The surface of the target that this binder covers is mostly helical. A long helix near the end of the chain offers a greasy ridge, a shorter helix lies beside it, and loops between them expose backbone and a few charged side chains. The target is the bacterial large ribosomal subunit protein uL10, which anchors the L7/L12 proteins of the ribosomal stalk. The binder is an 84-residue minibinder that lays two helices, joined by a short loop, across this surface. Structures and outcomes alike are computed, not measured: the effect of each sequence change is inferred from how a structure-prediction model rates the interface.

Target sequence: MALSKEKKKEMLAKVRTALKGAPSVVFVNFHGLTVAEVTQLRRGLRAAGLGYMVAKKTLAKRALDEVGFTGTLPEFPQEFAFAYPTSEQAIADALAPVRTVYAFQKEHKEHLDIVGGVFEGQYRDKASMLSFATIPSREVLYAQFVNLINSPIQRLAVALDQIAQSKSA

Starting binder sequence: GREAIRRRIEELRRELQEIEREMKRIMPHLERQLEFARMNKRYHRRAGKRIAREIREIKELMEAVRANLAIVQELIRILEELLR

The predicted pose of the binder on its target:
């Protein structure tokens, strides 16, 4: 559906605002999603502190050019979506947008694909964004570490040292 | 007897070696997180205090992982000595 000149200007401003100051943005190709499924996706992203916006390629390209990211714009379809941070938590963790969208991609593989993004002011291709998506958060890494040290490693060290000293004496 | 003790030492060594491998896997991810947090701080001043806190927390976790990895490695050396 074609937008009036005034509606296109409003949409461009919305896209520009979403992109400006974002530590990362995820470009998403979607197809075959119902209105209900898109609503679910938007709700899930909002709960994670992310916004979701659909734009035509030409309008999105203008907004991206105005923000001035470096690198090569990835190839994307005539219509695509982008996920962007809206909460302070999502802004503070530049990997949160791609990690969250990747979780949705795994649940909706036939309907949703990461096609690239922006990370740290640079355009990134699909392969780069997917590699970033597999990096666990600090909270996850902390939990993994705590699980490892909850074994009685230090009690074992004392006990084994005592056994070794007994054998050596 | 002595064979039962030896089997238990070998089982513990294997468990500690698995823990060592898992701790070693955590470090590259933390290093990458630190790199990204430092770059994020340069580009996004509005969240600067939160990003600085994140950098501190990543560094603190890295130090804890290194210290505990050294303990696990020492325990493995002790067990290997006991098996000789």
């Amino acid at each position: 559906m074609a937008l009036s000149k005034e509606k296109k200007k409003e949409m461009l401003a919305k896209v520009r605002t979403a992109l400006k100051g974002a530590p990362s943005v995820v470009f998403v190709n979607f197809h075959g999603l119902t209105v209900a499924e898109v609503t679910q996706l938007r709700r899930g992203l909002r709960a994670a502190g992310l916004g979701y916006m659909v734009a035509k390629k030409t309008l999105a390209k203008r907004a991206l050019d105005e923000v001035g990211f470096t690198g090569t714009l990835p190839e994307f379809p005539q219509e695509f979506a982008f996920a962007y941070p809206t909460s302070e938590q999502a802004i503070a963790d530049a990997l949160a947008p791609v990690r969250t969208v990747y979780a949705f991609q795994k649940e909706h593989k036939e309907h949703l694909d990461i096609v690239g993004g922006v990370f740290e002011g640079q355009y990134r291709d699909k392969a780069s964004m997917l590699s970033f998506a597999t990096i666990p958060s600090r909270e996850v890494l902390y939990a993994q570490f705590v699980n490892l040290i909850n074994s009685p490693i230090q009690r074992l060290a004392v006990a084994l040292d005592q056994i070794a000293q007994s054998k050596s004496a | 007897g002595r064979e039962a003790i030896r089997r238990r030492i070998e089982e513990l060594r294997r468990e500690l070696q698995e823990i060592e491998r898992e701790m070693k896997r955590i470090m590259p991810h933390l290093e990458r997180q630190l790199e990204f947090a430092r770059m994020n701080k340069r580009y996004h001043r509005r969240a600067g205090k939160r990003i600085a806190r994140e950098i501190r927390e990543i560094k603190e976790l890295m130090e804890a992982v290194r210290a505990n990895l050294a303990i696990v490695q020492e325990l493995i050396r002790i067990l290997e000595e006991l098996l000789r």

In the starting model, binder residues Met23, Ile26 and Leu30 on helix 1 and Leu61, Ala64 and Val65 on helix 2 pack around target residues Leu141, Phe145 and Leu148. Further along helix 1, binder Phe36 sits against target Leu95, Phe119 and Phe132. Binder Glu54 and Glu57 form salt bridges with target Arg138, and binder Arg50 forms one with target Glu88. This is the first working design.

## Candidate 1: I19M + R32L + N68R + L75Y

If I19M + R32L + N68R + L75Y is engineered into this binder, the target is predicted to find it a much looser partner. The working design stands. Originally, Ile19 touches target Leu148, Arg32 touches Ile135, Asn68 lies on Phe145 and Ile149, and Leu75 meets Leu156. With the four substitutions the model no longer settles on a placement, so no new contacts can be read. The charge that N68R brings to a greasy patch may contribute, but the four effects cannot be separated.

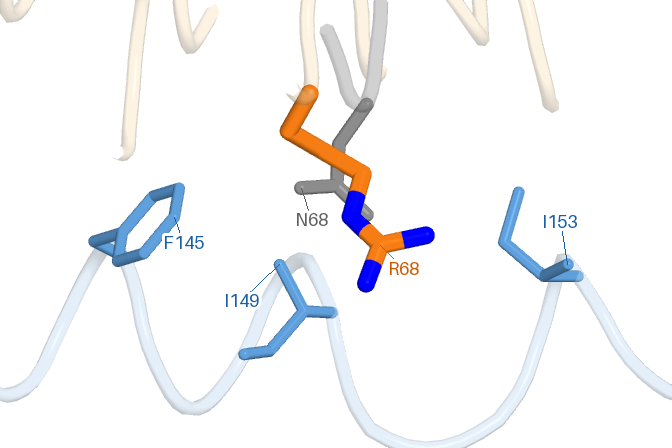
Close-up of N68R near target Phe145, Ile149 and Ile153, with the old side chain gray, the new one orange and the target's residues blue. Each close-up shows one of several predicted models, with close polar atoms joined by dashes; only those that persist from model to model count as bonds in the text.

## Candidate 2: R32M + M39P + N40R + N68L

The predicted interface for R32M + M39P + N40R + N68L is likely far worse than that of the working design, which is kept. Before the change, Met39 on helix 1 rests on target Glu120, and the side chain of Asn40 hydrogen-bonds to the backbone of target Ile91 and Ala92. Arg32 and Asn68 hold the contacts described above. None of these can be traced afterwards, because the predicted complex loses its definition. Proline tends to disrupt a helix, which makes M39P a plausible contributor, though not a proven one.

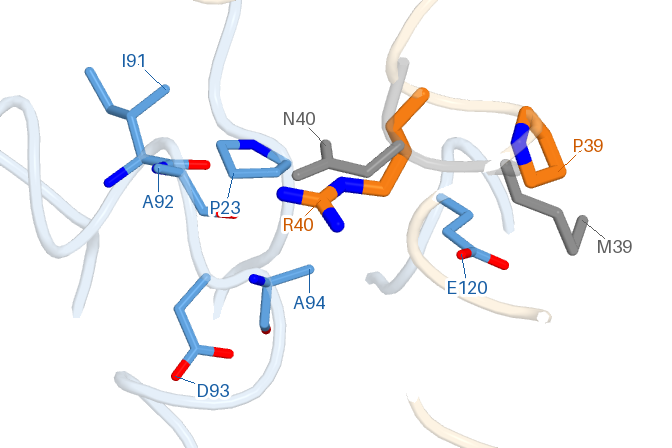
Close-up of N40R and M39P, laid onto the earlier design's pose, with target Pro23, Ile91, Ala92, Asp93, Ala94 and Glu120.

## Candidate 3: R50Q + E57Q + L61S + A64R

When it comes to R50Q + E57Q + L61S + A64R, predicted binding gets far worse, and the working design is unchanged. All four positions lie on helix 2. Arg50 and Glu57 start out in salt bridges with target Glu88 and Arg138, Leu61 packs on Leu141, Tyr142 and Phe145, and Ala64 also meets Phe145. The model finds no dependable arrangement for the variant. Swapping greasy Leu61 for polar serine may well hurt beside Phe145, but the group does not isolate it.

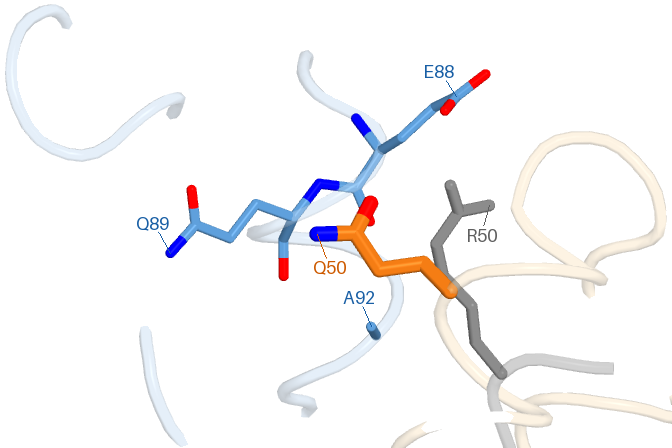
Close-up of R50Q beside target Glu88, Gln89 and Ala92.

## Candidate 4: E54P

If E54P is made, the binder is predicted to bind the target worse, so Glu54 stays. This helix 2 residue begins in contact with target Arg138 and in a salt bridge with it. Pro54 still touches Arg138 but has no charge to pair with it, which probably accounts for some of the loss. Elsewhere, binder Tyr43 gains target Gly121 while binder His44 gives up Ala22.

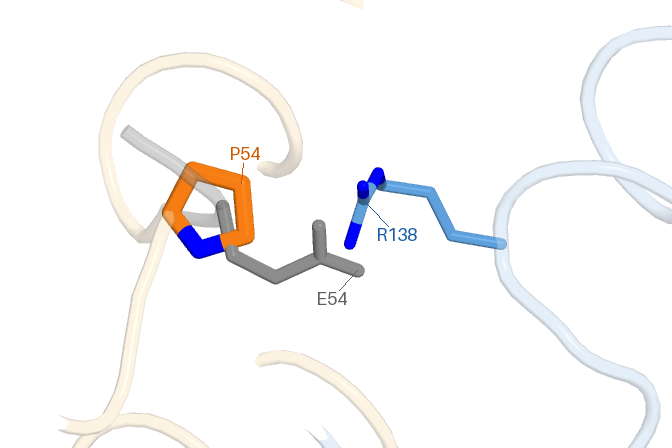
Close-up of E54P at target Arg138.

## Candidate 5: I19V + E22Y + E54D

If this binder is edited by I19V + E22Y + E54D, it is predicted to bind the target far less strongly, and the working design remains. Ile19 and Glu22, both on helix 1, originally pack on target Leu148, while Glu54 pairs with Arg138. The variant has no reliable predicted placement, so the fate of these contacts is unknown. I19V and E54D are small changes; the bulk of E22Y is the more likely difficulty, although nothing here tests it alone.

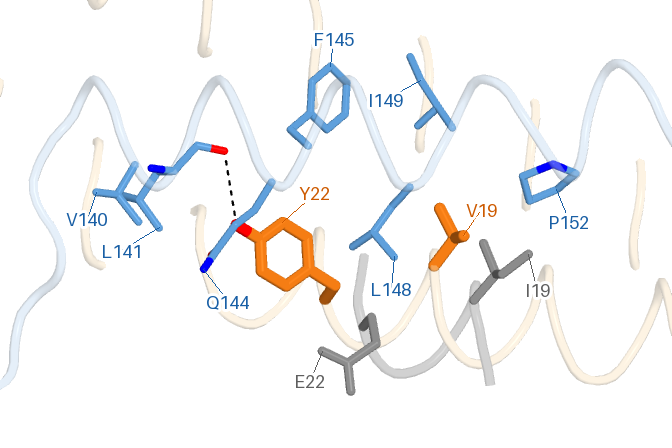
Close-up of E22Y and I19V with target Val140, Leu141, Gln144, Phe145, Leu148, Ile149 and Pro152.

## Candidate 6: Q33L

When Q33L is introduced, the complex with the target is predicted to be much tighter, and Leu33 is carried forward in the working design. Gln33, on helix 1, touches target Ile135 and hydrogen-bonds to the backbone of Pro136. Leu33 gives up that hydrogen bond, keeps Ile135 and adds contacts with Ser137 and Arg138. A nonpolar side chain probably suits the neighborhood of Ile135 better than a polar one.

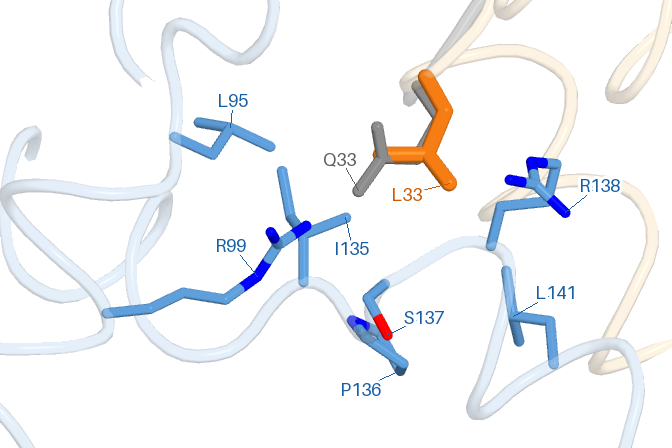
Close-up of Q33L with target Leu95, Arg99, Ile135, Pro136, Ser137, Arg138 and Leu141.

## Candidate 7: R32Y

If R32Y is engineered into this binder, the target is predicted to find it a looser partner, so Arg32 is retained. Both the original arginine on helix 1 and the new tyrosine pack on target Ile135, and no other contact change is seen. The contacts therefore do not explain the result.

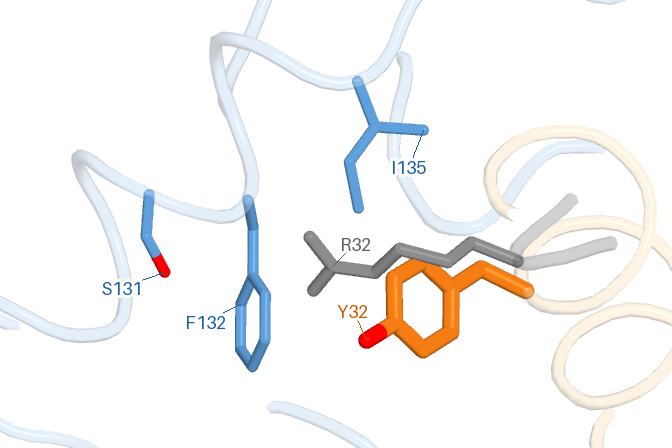
Close-up of R32Y near target Ser131, Phe132 and Ile135.

## Candidate 8: L33P

The predicted interface for L33P is likely far worse than that of the working design, which keeps Leu33. That leucine contacts target Ile135, Ser137 and Arg138; with proline, the model gives no trustworthy placement. Position 33 lies well inside helix 1, where proline cannot supply the usual backbone hydrogen bond, so a disturbed helix is the likely cause.

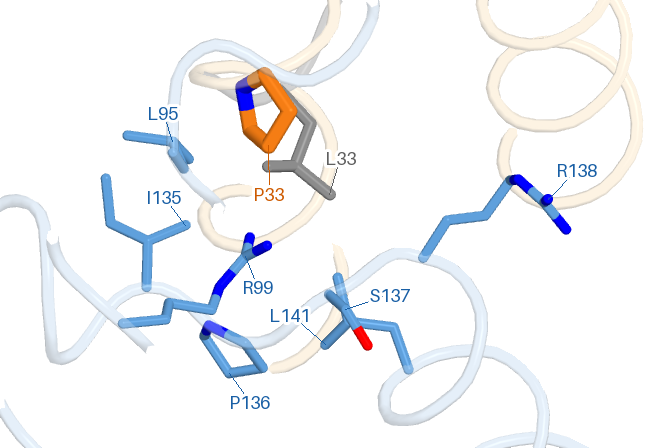
Close-up of L33P, laid onto the earlier design's pose, with target Leu95, Arg99, Ile135, Pro136, Ser137, Arg138 and Leu141.

## Candidate 9: L12T + E22L + I26W

When it comes to L12T + E22L + I26W, predicted binding gets worse, and none of the three is adopted. On helix 1, Thr12 keeps target Ala159 but loses Leu156, and Leu22 only grazes Leu148, where Glu22 packed properly. Trp26 retains Leu141, Gln144 and Phe145, and adds Leu148 and a hydrogen bond to Gln144. Binder His29 meanwhile loses Leu141. The extra contacts of the large tryptophan evidently do not offset the rest, but the shares of the three substitutions remain unknown.

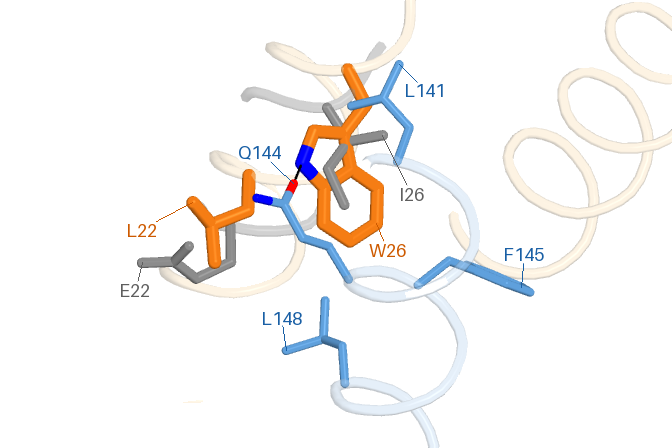
Close-up of I26W and E22L with target Leu141, Gln144, Phe145 and Leu148.

## Candidate 10: E15M + M23A + L33W + F36W

If E15M + M23A + L33W + F36W is made, the binder is predicted to bind the target far worse, and the working design holds. Glu15 has no lasting contact at this stage. Met23 packs on target Phe145 and Leu148, Leu33 on Ile135, Ser137 and Arg138, and Phe36 on Leu95, Phe119, Phe132 and Ile135. The variant's placement is too uncertain to interpret. Two added tryptophans may simply be too bulky for this stretch of helix 1, but M23A also removes greasy surface.

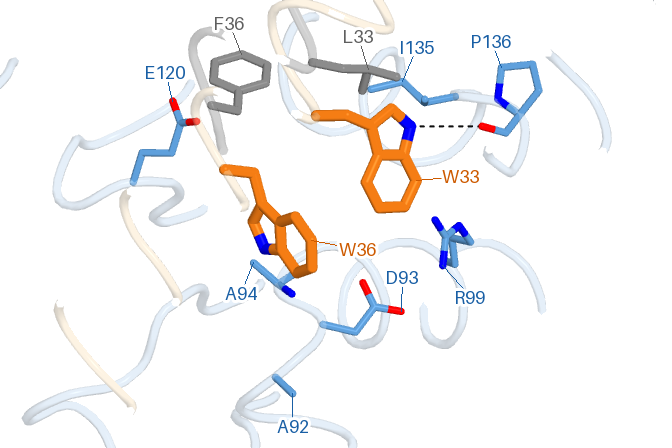
Close-up of L33W and F36W with target Ala92, Asp93, Ala94, Arg99, Glu120, Ile135 and Pro136.

## Candidate 11: L12M + I19F + F36W + R50N

If this binder is edited by L12M + I19F + F36W + R50N, it is predicted to bind the target far less strongly, so the working design is untouched. Met12 keeps target Leu156 but not Ala159. Phe19 gains firm contact with Leu148, Ile149 and Ile153. Trp36 holds Leu95 and Phe119 and picks up Ala94, but loses Phe132 and Ile135. Asn50 has no steady contact, where Arg50 had packed on Glu88 and Ala92 and paired with Glu88. Binder Leu33 also loses Ser137, and Asn40 its hydrogen bond to the backbone of Ala92. The size of Trp36 may be shifting its neighbors, but the group leaves this open.

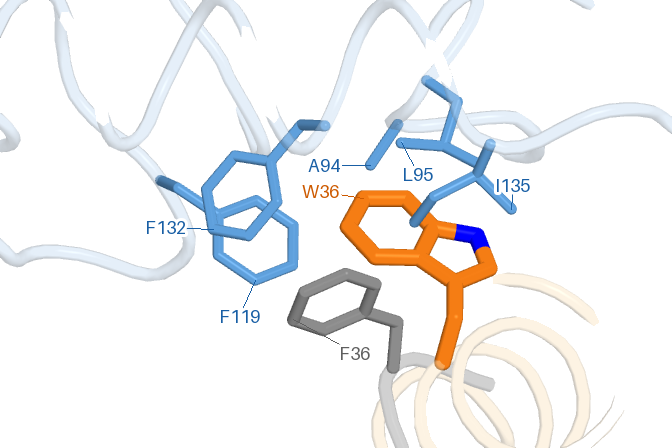
Close-up of F36W with target Ala94, Leu95, Phe119, Phe132 and Ile135.

## Candidate 12: R50E

When R50E is introduced, the complex with the target is predicted to be no different, and the working design keeps Arg50. The substitution replaces a salt bridge with target Glu88 by a like charge close to it, and drops the contact with Ala92. In return, binder Asn40 touches target Pro23 and binder Ala47 touches Glu88. The Arg50 salt bridge thus seems to contribute little to the prediction, perhaps because these small gains compensate.

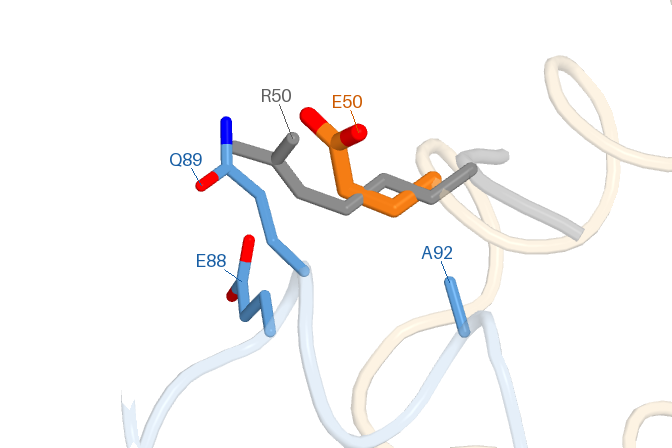
Close-up of R50E beside target Glu88, Gln89 and Ala92.

## Candidate 13: I5R + M39R + R50A

If I5R + M39R + R50A is engineered into this binder, the target is predicted to find it a tighter partner, and all three enter the working design. Near the start of helix 1, Arg5 skims target Ser166 and Lys167, where Ile5 skimmed Ile163 and Ser166. Arg39 still packs on Glu120 and now forms a salt bridge with it. Ala50 keeps contact with Glu88 but loses the charge pair and Ala92. The opposite charges of Arg39 and Glu120 offer the most natural explanation, though the three were not tried apart.

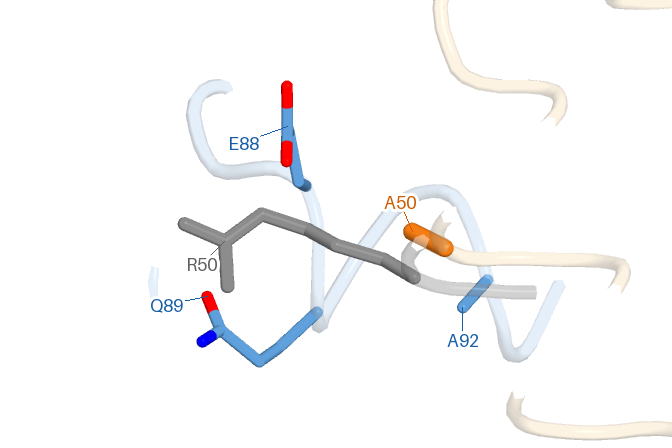
Close-up of R50A beside target Glu88, Gln89 and Ala92.

## Candidate 14: R5M + E15D + M23W + R32Y

The predicted interface for R5M + E15D + M23W + R32Y is likely worse than that of the working design, which is retained. Met5 packs on target Gln162 and Ile163, more firmly than Arg5 did on its neighbors. Asp15 preserves the salt bridge that Glu15 makes with Arg155. Trp23 keeps Phe145 and Leu148, and adds Ile149 and a hydrogen bond to the backbone of Phe145. Tyr32 again rests on Ile135. Contacts are mostly kept or gained, so they do not explain the decline; R32Y was also unfavorable when tried alone.

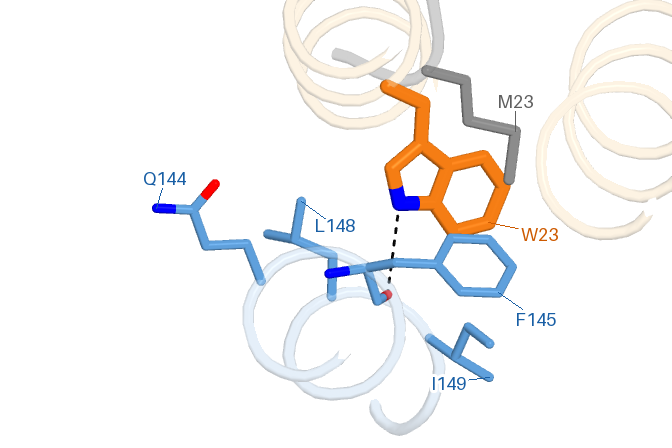
Close-up of M23W with target Gln144, Phe145, Leu148 and Ile149.

## Candidate 15: L12I + M23L + F36I + Y43R

When it comes to L12I + M23L + F36I + Y43R, predicted binding gets better, and all four join the working design. Ile12 exchanges target Leu156 for Ala159, and Leu23 keeps Phe145 and Leu148. Ile36 holds Leu95 and Phe119 while giving up Phe132 and Ile135. Arg43 stays on Glu120 but leaves Gly121, and binder Glu54 no longer packs on Arg138. A positive charge near Glu120 is a reasonable source of benefit, but the group does not single out Y43R.

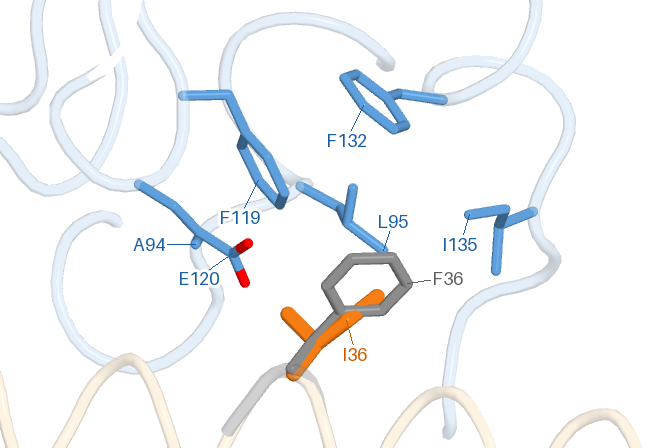
Close-up of F36I with target Ala94, Leu95, Phe119, Glu120, Phe132 and Ile135.

## Candidate 16: L79A

If L79A is made, the binder is predicted to bind the target equally well, and Leu79 is kept. This helix 2 leucine has no steady contact, whereas Ala79 packs on target Leu160. Binder Arg5 gains a hydrogen bond to the backbone of Ile163, Arg8 reaches Ile163 and Ile12 reaches Leu160, while Ile19 loses Pro152. These shifts seem to cancel out, as might be expected at the edge of the interface.

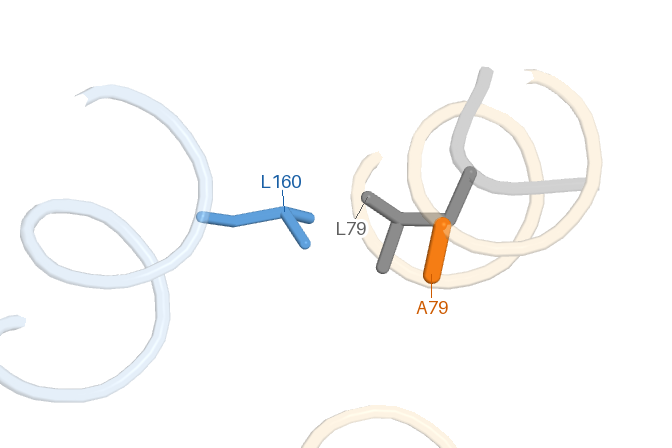
Close-up of L79A near target Leu160.

## Candidate 17: E22A + I26N + L61N

If this binder is edited by E22A + I26N + L61N, it is predicted to bind the target less strongly, and the substitutions are not taken up. Ala22 still packs on target Leu148. Asn26 hydrogen-bonds to the backbone of Leu141 and touches that residue, but loses Gln144 and Phe145. Asn61 keeps only Tyr142 of the three residues Leu61 covered, and binder Glu54 gains Ala92. Placing polar side chains against Leu141 and Phe145 is the likely weakness, though the two asparagines arrive together.

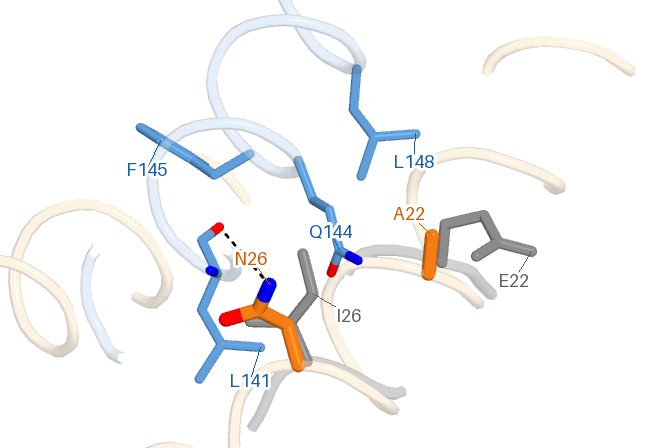
Close-up of I26N and E22A with target Leu141, Gln144, Phe145 and Leu148.

## The resulting design

The best design overall is the working design as it stood after candidate 15. It carries I5R, L12I, M23L, Q33L, F36I, M39R, Y43R and R50A, and is predicted to bind far better than the starting binder.

Final binder sequence: GREARRRRIEEIRRELQEIERELKRIMPHLERLLEIARRNKRRHRRAGKAIAREIREIKELMEAVRANLAIVQELIRILEELLR

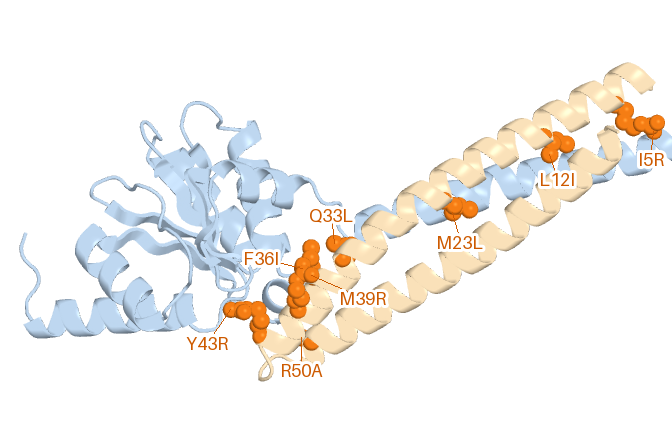
The whole final complex, with the target pale blue, the binder pale orange and the side chains that differ from the start shown as orange spheres.

## What this target wants from a binder

The predictions favor a greasy core against target Leu141, Phe145 and Leu148, supplied by binder positions 23, 26, 30, 61, 64 and 65. Polar replacements at 26 and 61 fare poorly together, and tryptophan at 23 or 26 brings contacts without a better outcome in the groups tested.

Position 33 gives the clearest lesson, since it was tested alone: leucine is favored over glutamine, and proline is strongly disfavored. At position 36, isoleucine or phenylalanine is compatible with a good interface, whereas tryptophan appears only in groups that fail badly.

Charge matters at particular places. Arginine at 39 and 43 suits target Glu120, though both arrived in company. Glutamate at 54 and 57 suits target Arg138; proline at 54 is unfavorable by itself. Position 50, by contrast, tolerates arginine or glutamate equally, and alanine is acceptable within an improved group, so its salt bridge looks dispensable.

Arginine at 32 is preferred to tyrosine for reasons the contacts do not reveal. Asparagine at 40 is worth keeping for its hydrogen bonds to the target backbone, although its replacement was never tested alone. Position 79 appears free to vary. Above all, the predictions advise against proline within the helices and against judging a substitution by its number of contacts.